User: The target is a SAM-dependent methyltransferase from Bacillota: MKIPISKRLLCCAGFVEPGARVADIGTDHGYLGIYLLKNGIARQVTACDLRPLPLRNAQENAERFGVGAQMEFLLSDGLERVTPDRIDTVVCAGMGGDLIVRILEACAWIRDPGYRLVLQPQSAGQALRLWLAENGYEIQRETLVQDGSFLYTVLTAWWDGEKRTLSPGEQFVSPQLRAENSPLLDAYIQRVENALRATVEGLRGAEYPRPERLAYHEAALREIEEMREHDAEGQ
The starting design is a nanobody: QVQLQESGGGLVQPGGSLRLSCAASGSLMRILEMGWYRQAPGKQRELVAAIQHEGDTNYADSVKGRFTISRDNAKNTVYLQMNSLKPEDTAVYYCTAKTFSGSVEYWGQGTQVTVSS

Predicted starting complex, target first:
Amino acid sequence: MKIPISKRLLCCAGFVEPGARVADIGTDHGYLGIYLLKNGIARQVTACDLRPLPLRNAQENAERFGVGAQMEFLLSDGLERVTPDRIDTVVCAGMGGDLIVRILEACAWIRDPGYRLVLQPQSAGQALRLWLAENGYEIQRETLVQDGSFLYTVLTAWWDGEKRTLSPGEQFVSPQLRAENSPLLDAYIQRVENALRATVEGLRGAEYPRPERLAYHEAALREIEEMREHDAEGQ
Amino acid sequence: QVQLQESGGGLVQPGGSLRLSCAASGSLMRILEMGWYRQAPGKQRELVAAIQHEGDTNYADSVKGRFTISRDNAKNTVYLQMNSLKPEDTAVYYCTAKTFSGSVEYWGQGTQVTVSS
Repeated sequence: MKIPISKRLLCCAGFVEPGARVADIGTDHGYLGIYLLKNGIARQVTACDLRPLPLRNAQENAERFGVGAQMEFLLSDGLERVTPDRIDTVVCAGMGGDLIVRILEACAWIRDPGYRLVLQPQSAGQALRLWLAENGYEIQRETLVQDGSFLYTVLTAWWDGEKRTLSPGEQFVSPQLRAENSPLLDAYIQRVENALRATVEGLRGAEYPRPERLAYHEAALREIEEMREHDAEGQ
Repeated sequence: QVQLQESGGGLVQPGGSLRLSCAASGSLMRILEMGWYRQAPGKQRELVAAIQHEGDTNYADSVKGRFTISRDNAKNTVYLQMNSLKPEDTAVYYCTAKTFSGSVEYWGQGTQVTVSS
């Protein structure tokens, strides 16, 4: 029986190390955890959701796919109820970058090199990348996946305590994403450029000027334009 | 399961406007993406416009500047405002939806749009 897992979640699964003990935050239907267990990738999964009905659906799906004995189900706001000794890998997928930051900020024990993060922001990826860099997390890899009509990034990170800087452009398109050099990279850079251009135009026309925000987005746009030209020529 | 109900199709003169709507129902699942495809007689189905949960949009080149997609997340409803309609926009328009976790793409039954004198 085939697990109806989305391409986005399947990409997240590809970043999970064999033998992992996974906390799946915002599990929804449980498909990621079920996939990881069914394919022998993870040895246990803690499926978390703030909402009772999705969590019940995840439990029913785990039984249907024959992996219920290997999954726990927690009604948890992010990592709040997760027992740190029981996991080594945290997946936050399908949520905004600001929410991912809030979940990590609220969790004191996650600042430890023993944990691997697999993160898939739906929005505000630049805020997530900047926060990770400033708070001692290394972005190890970042890649692209198309799901439906849109492109998404998935990144892995871990805490090593070393603060890092990212230029405005690198906050939108990371050095790791460029190094991965997905066939989707040029299309993604173009979409980022188009969105930044629209943001700059909006800020220039705003009734109440925000000169620091304008300068930031102009710098990002300039860097992204340079990346698009260089990557198209050197690939 | 998700059910999609389209409305708003019809006959319109060139240069006119129509507004399509499509409501998703039948599931408590969160809808990641909603959109519109169209199929003209003898042609392959093509993307017209899509909108994801947080408001990002994707348009076919042939409709940019003329069509606008919008979404009401509270009602799980997507809208397609079609302005400056041309005869080549004549097609059956299908509403689509994808959930956050699942691989299944849901389709409506379609609504006819005819642009003709």
How does it sit on the target?

Advisor: Every structure and outcome here comes from computation, and none from a binding measurement. Residues are numbered sequentially along each chain, not by an antibody scheme.

The nanobody's CDR1 touches target H29, R51, S149, F150 and Y152. CDR2 gathers around target F150 and reaches Q122 and S123. CDR3 hydrogen-bonds through its backbone to target P4, S6 and R8, and also meets D28, G94 and D147. This design is the first baseline, and any variant that ranks higher replaces it.

User: The first round is K98V, in CDR3. What happens?

Advisor: K98 forms a salt bridge with target D147 and rests against D147 and G148. With valine, computed binding goes down sharply, and no reliable pose emerges. Valine is short and uncharged, so losing the salt bridge is a likely cause.

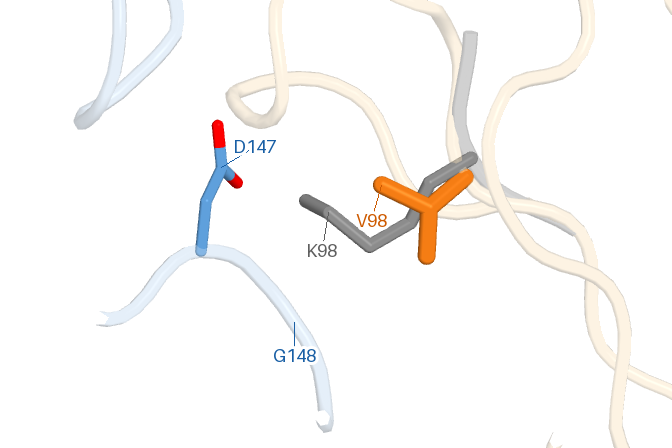
K98V laid onto the baseline pose near target D147 and G148, with the old side chain gray, the new one orange and target residues blue. Each close-up shows one of several predicted models, with close polar atoms joined by dashes; some don't hold up in repeat predictions, and the text doesn't count them.

User: What about F100L, in the same loop?

Advisor: F100 lies against target G94 and Q122, and its backbone hydrogen-bonds to R8. Predicted affinity is about unchanged, so the baseline keeps phenylalanine. Leucine retains the R8 bond and G94 contact but loses Q122, while binder S101 gains a contact with target H29. A smaller hydrophobic side chain seems adequate here.

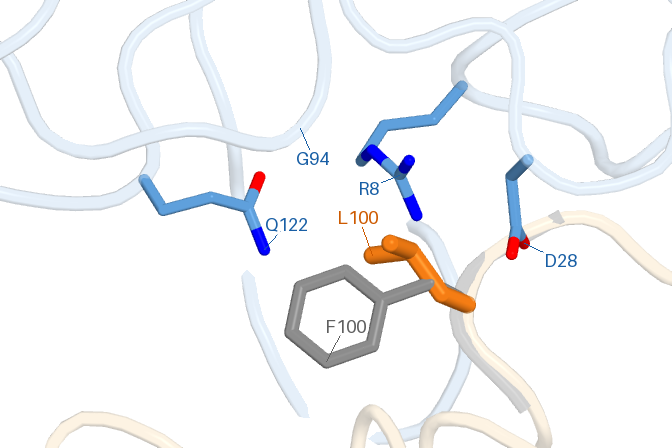
F100L with target R8, D28, G94 and Q122.

User: And D56W, in CDR2?

Advisor: D56 touches target F150. The variant ranks about level with the baseline and is not kept. Tryptophan still meets F150 and also reaches target Q122. There appears to be room for a large ring, but added contact does not necessarily bring a gain.

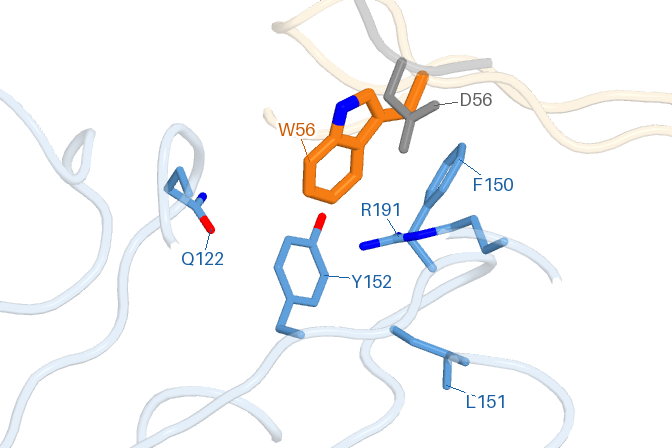
D56W with target Q122, F150, Y152 and R191.

User: How does E54G fare?

Advisor: In CDR2, E54 sits against target Q122 and S123 and hydrogen-bonds to S123. Glycine is predicted to diminish binding greatly, and the nanobody cannot be placed with confidence. Removing the side chain presumably costs those contacts and may also make the loop more flexible.

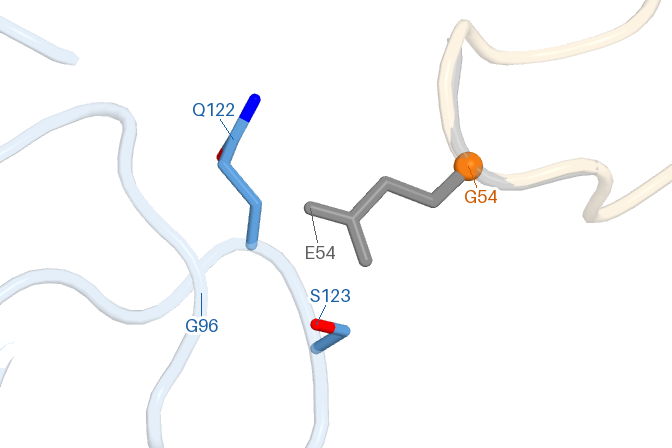
E54G laid onto the baseline pose, with target G96, Q122 and S123.

User: What does K98A do?

Advisor: It removes the lysine that pairs with target D147 and touches G148. Predicted affinity decreases steeply, with no dependable pose. Since little alanine fares like branched valine, the missing lysine looks a better explanation than crowding.

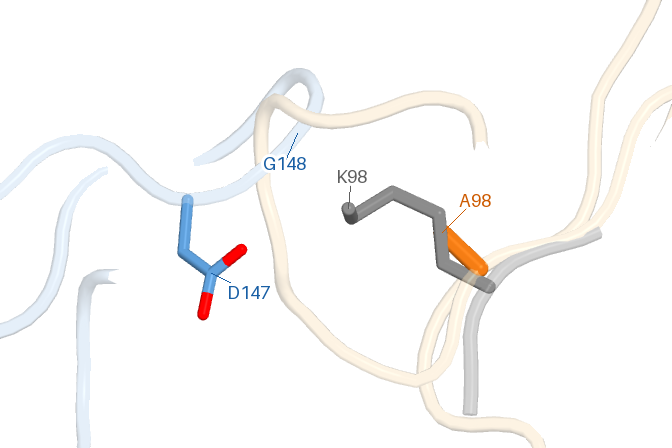
K98A laid onto the baseline pose, with target D147 and G148.

User: Next is E33R, in CDR1.

Advisor: E33 hydrogen-bonds to both the backbone and side chain of target S149, and contacts F150. The variant ranks far lower, and its placement is uncertain. Glutamate accepts hydrogen bonds, whereas the longer, positive arginine donates them, so it probably cannot hold this target loop the same way.

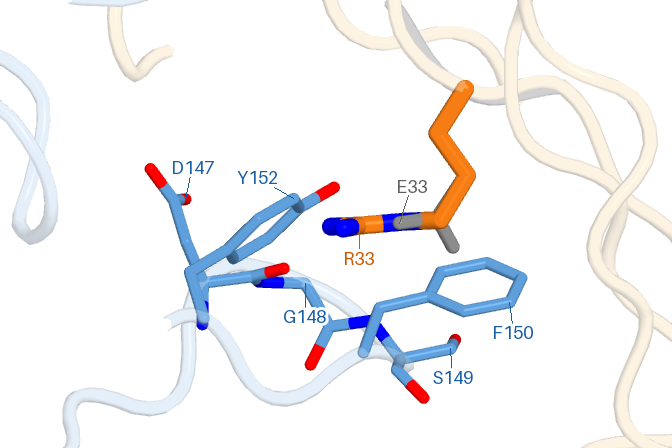
E33R laid onto the baseline pose, with target D147, S149, F150 and Y152.

User: What comes of K98Y?

Advisor: Tyrosine replaces the lysine beside target D147 and G148. Computed binding goes down a long way, leaving no trustworthy pose. Tyrosine offers size and a hydroxyl, but these apparently cannot stand in for a positive charge next to the aspartate.

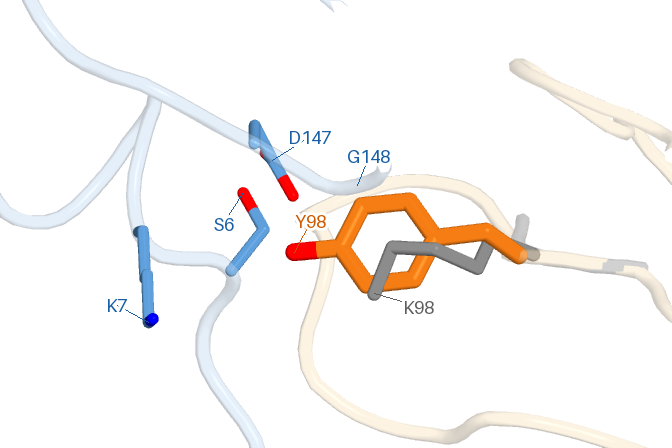
K98Y laid onto the baseline pose, with target S6, K7, D147 and G148.

User: And K98E?

Advisor: This reverses the charge of the side chain bridging to target D147. It is predicted to diminish binding severely, and no convincing complex forms. Glutamate would probably repel D147, though the neutral replacements suggest that losing the lysine is damaging enough.

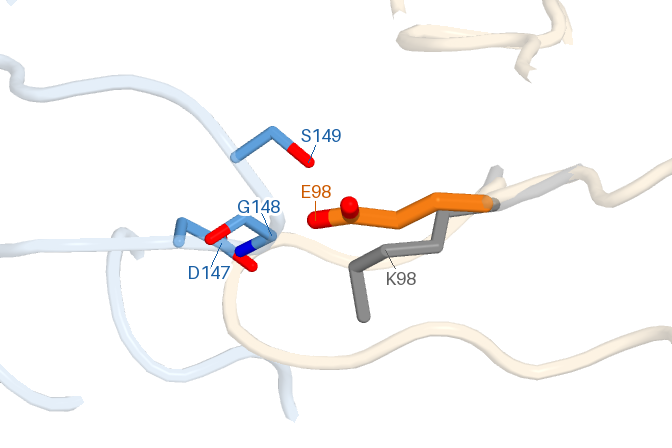
K98E laid onto the baseline pose, with target D147, G148 and S149.

User: What happens with S101Y, in CDR3?

Advisor: S101 shares a backbone hydrogen bond with target S6, hydrogen-bonds to D28, and nestles against D28 and Y31. With tyrosine, the design ranks far lower and has no reliable pose. The ring is probably too bulky for this polar spot and could pull the backbone away from S6.

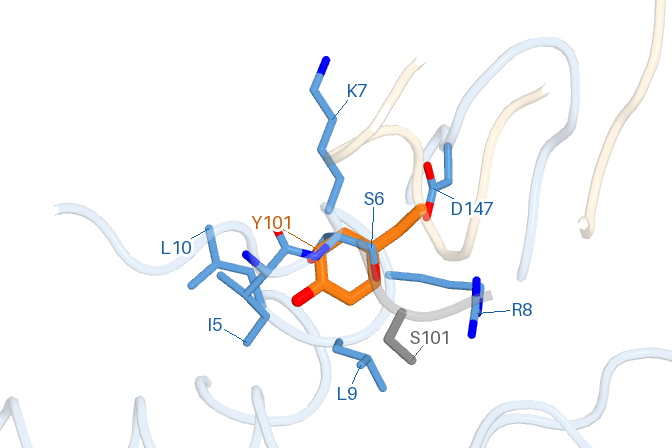
S101Y laid onto the baseline pose, with target I5, S6, R8 and L9.

User: How about Q52A, in CDR2?

Advisor: Q52 leans on target F150. Predicted affinity increases, and the Q52A design becomes the baseline. Alanine still touches F150, so the contacts alone do not explain the gain. One possibility is that a small nonpolar group suits the aromatic ring better than a flexible, polar glutamine.

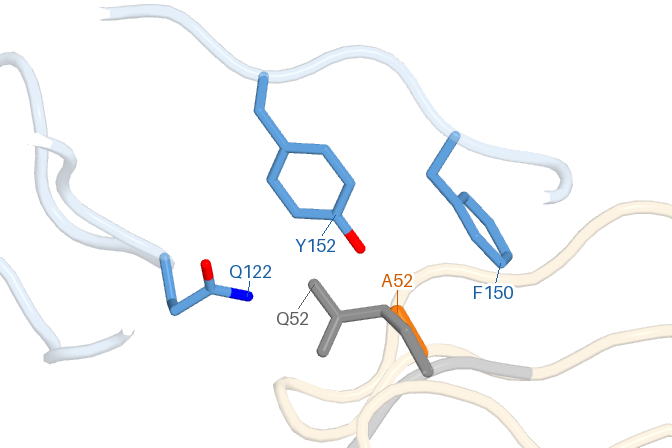
Q52A with target Q122, F150 and Y152.

User: On that baseline, what does R30E do?

Advisor: Here R30, in CDR1, lies against target R51 and hydrogen-bonds to the backbone of G94. Computed binding goes down heavily, and the pose is unresolved. A negative charge near R51 might look attractive, but glutamate is shorter and cannot donate a hydrogen bond to a backbone carbonyl, which may matter more.

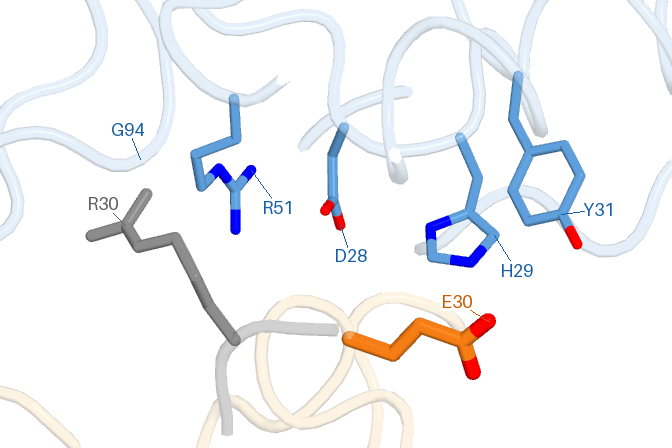
R30E laid onto the baseline pose, with target D28, H29, R51 and G94.

User: What about A50I?

Advisor: A50 is another CDR2 residue against target F150. Isoleucine ranks far lower, with no credible placement. Although a larger hydrophobic group can suit an aromatic neighbor, the space here is probably too tight for a branched side chain.

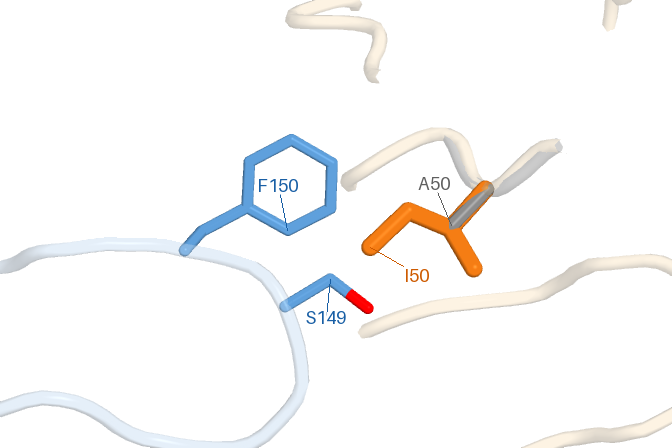
A50I laid onto the baseline pose, with target S149 and F150.

User: And F100S?

Advisor: In this baseline, F100 contacts target G94 and Q122, and its backbone bonds to S6 and R8. Predicted affinity decreases greatly. Serine keeps the R8 bond and adds one to target D28, but gives up the rest. Binder R30 also loses target R51 and G94, and binder S101 no longer presses against D28. Given that leucine is tolerated, hydrophobic bulk here likely supports the neighboring contacts.

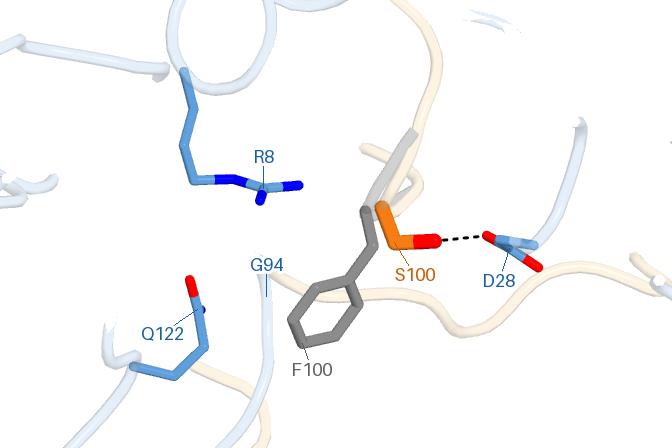
F100S with target R8, D28, G94 and Q122.

User: How does L28E, in CDR1, turn out?

Advisor: L28 rests on target L53 and P54. The substitution is predicted to boost binding, so it joins Q52A in the baseline. Glutamate keeps only the L53 contact, and binder E54 stops resting on target S123. These changes do not account for the gain, though a charged residue may be more comfortable than leucine if the position is partly exposed.

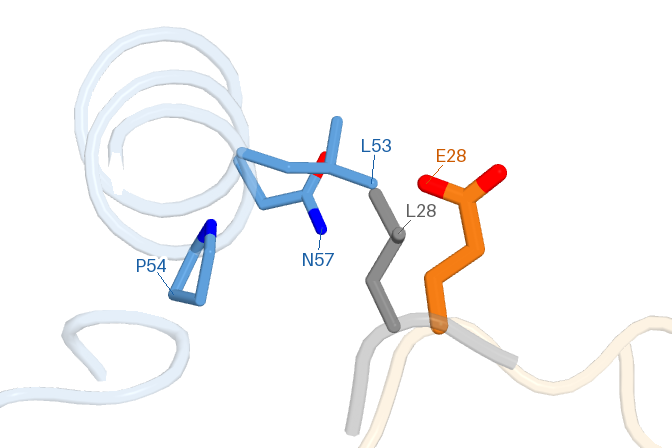
L28E with target L53, P54 and N57.

User: What does K98Y do with both substitutions in place?

Advisor: K98 still makes its salt bridge to target D147 and touches G148. Tyrosine again ranks far lower and yields no dependable pose. The gains elsewhere evidently do not relieve the need for this lysine.

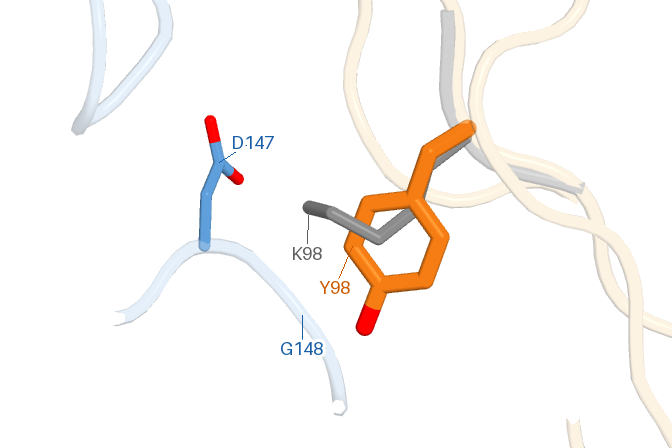
K98Y laid onto the updated baseline pose, with target D147 and G148.

User: And R30S?

Advisor: R30 now hydrogen-bonds to the backbone of target G94. Computed binding goes down, so arginine stays. Serine only grazes target D28, and binder N58 gains a hydrogen bond to the backbone of target S149. As with glutamate, the likely cost is the lost reach to G94.

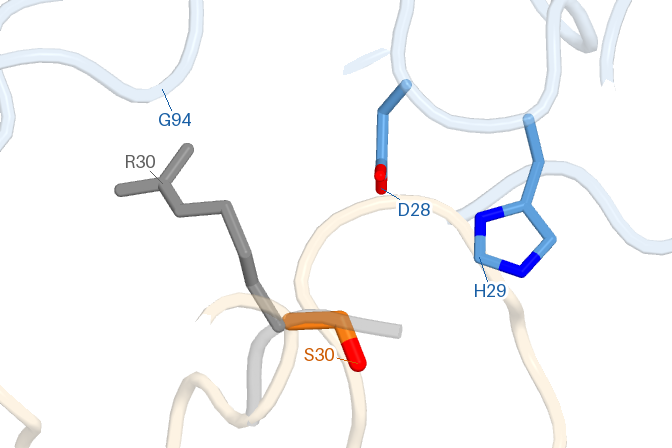
R30S with target D28, H29 and G94.

User: Which design comes out best overall?

Advisor: The one carrying L28E and Q52A, which ranks higher than the start and has a confidently predicted interface: QVQLQESGGGLVQPGGSLRLSCAASGSEMRILEMGWYRQAPGKQRELVAAIAHEGDTNYADSVKGRFTISRDNAKNTVYLQMNSLKPEDTAVYYCTAKTFSGSVEYWGQGTQVTVSS

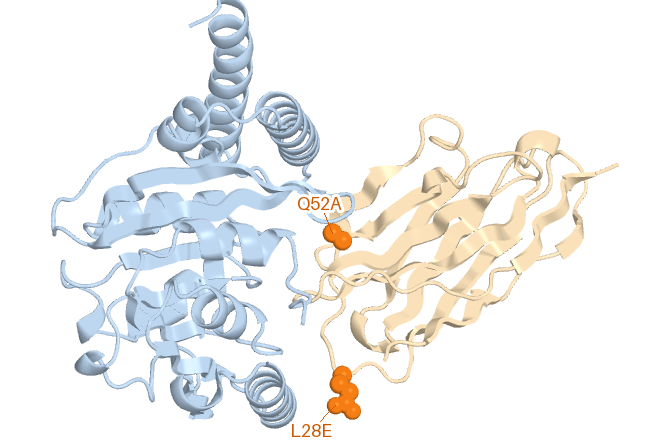
The whole final complex, with the target pale blue, the binder pale orange and the L28E and Q52A side chains as orange spheres.

User: What does this target want from a binder?

Advisor: The predictions favor keeping a set of polar contacts: binder K98 paired with target D147, binder E33 bonded to target S149, binder E54 at the target's Q122 loop, and binder R30 reaching the backbone of target G94. In CDR3, whose backbone bonds to target P4, S6 and R8, they favor hydrophobic phenylalanine or leucine at position 100 and a small serine at 101.

Against target F150, alanine is preferred at binder positions 50 and 52, while 56 accepts either aspartate or tryptophan. Glutamate ranks higher than leucine at 28, for unclear reasons.

On the binder, the predictions argue against replacing K98, reversing the charge at 30 or 33, trimming the side chains at 30, 54 or 100 to serine or glycine, and adding bulk at 50 or 101.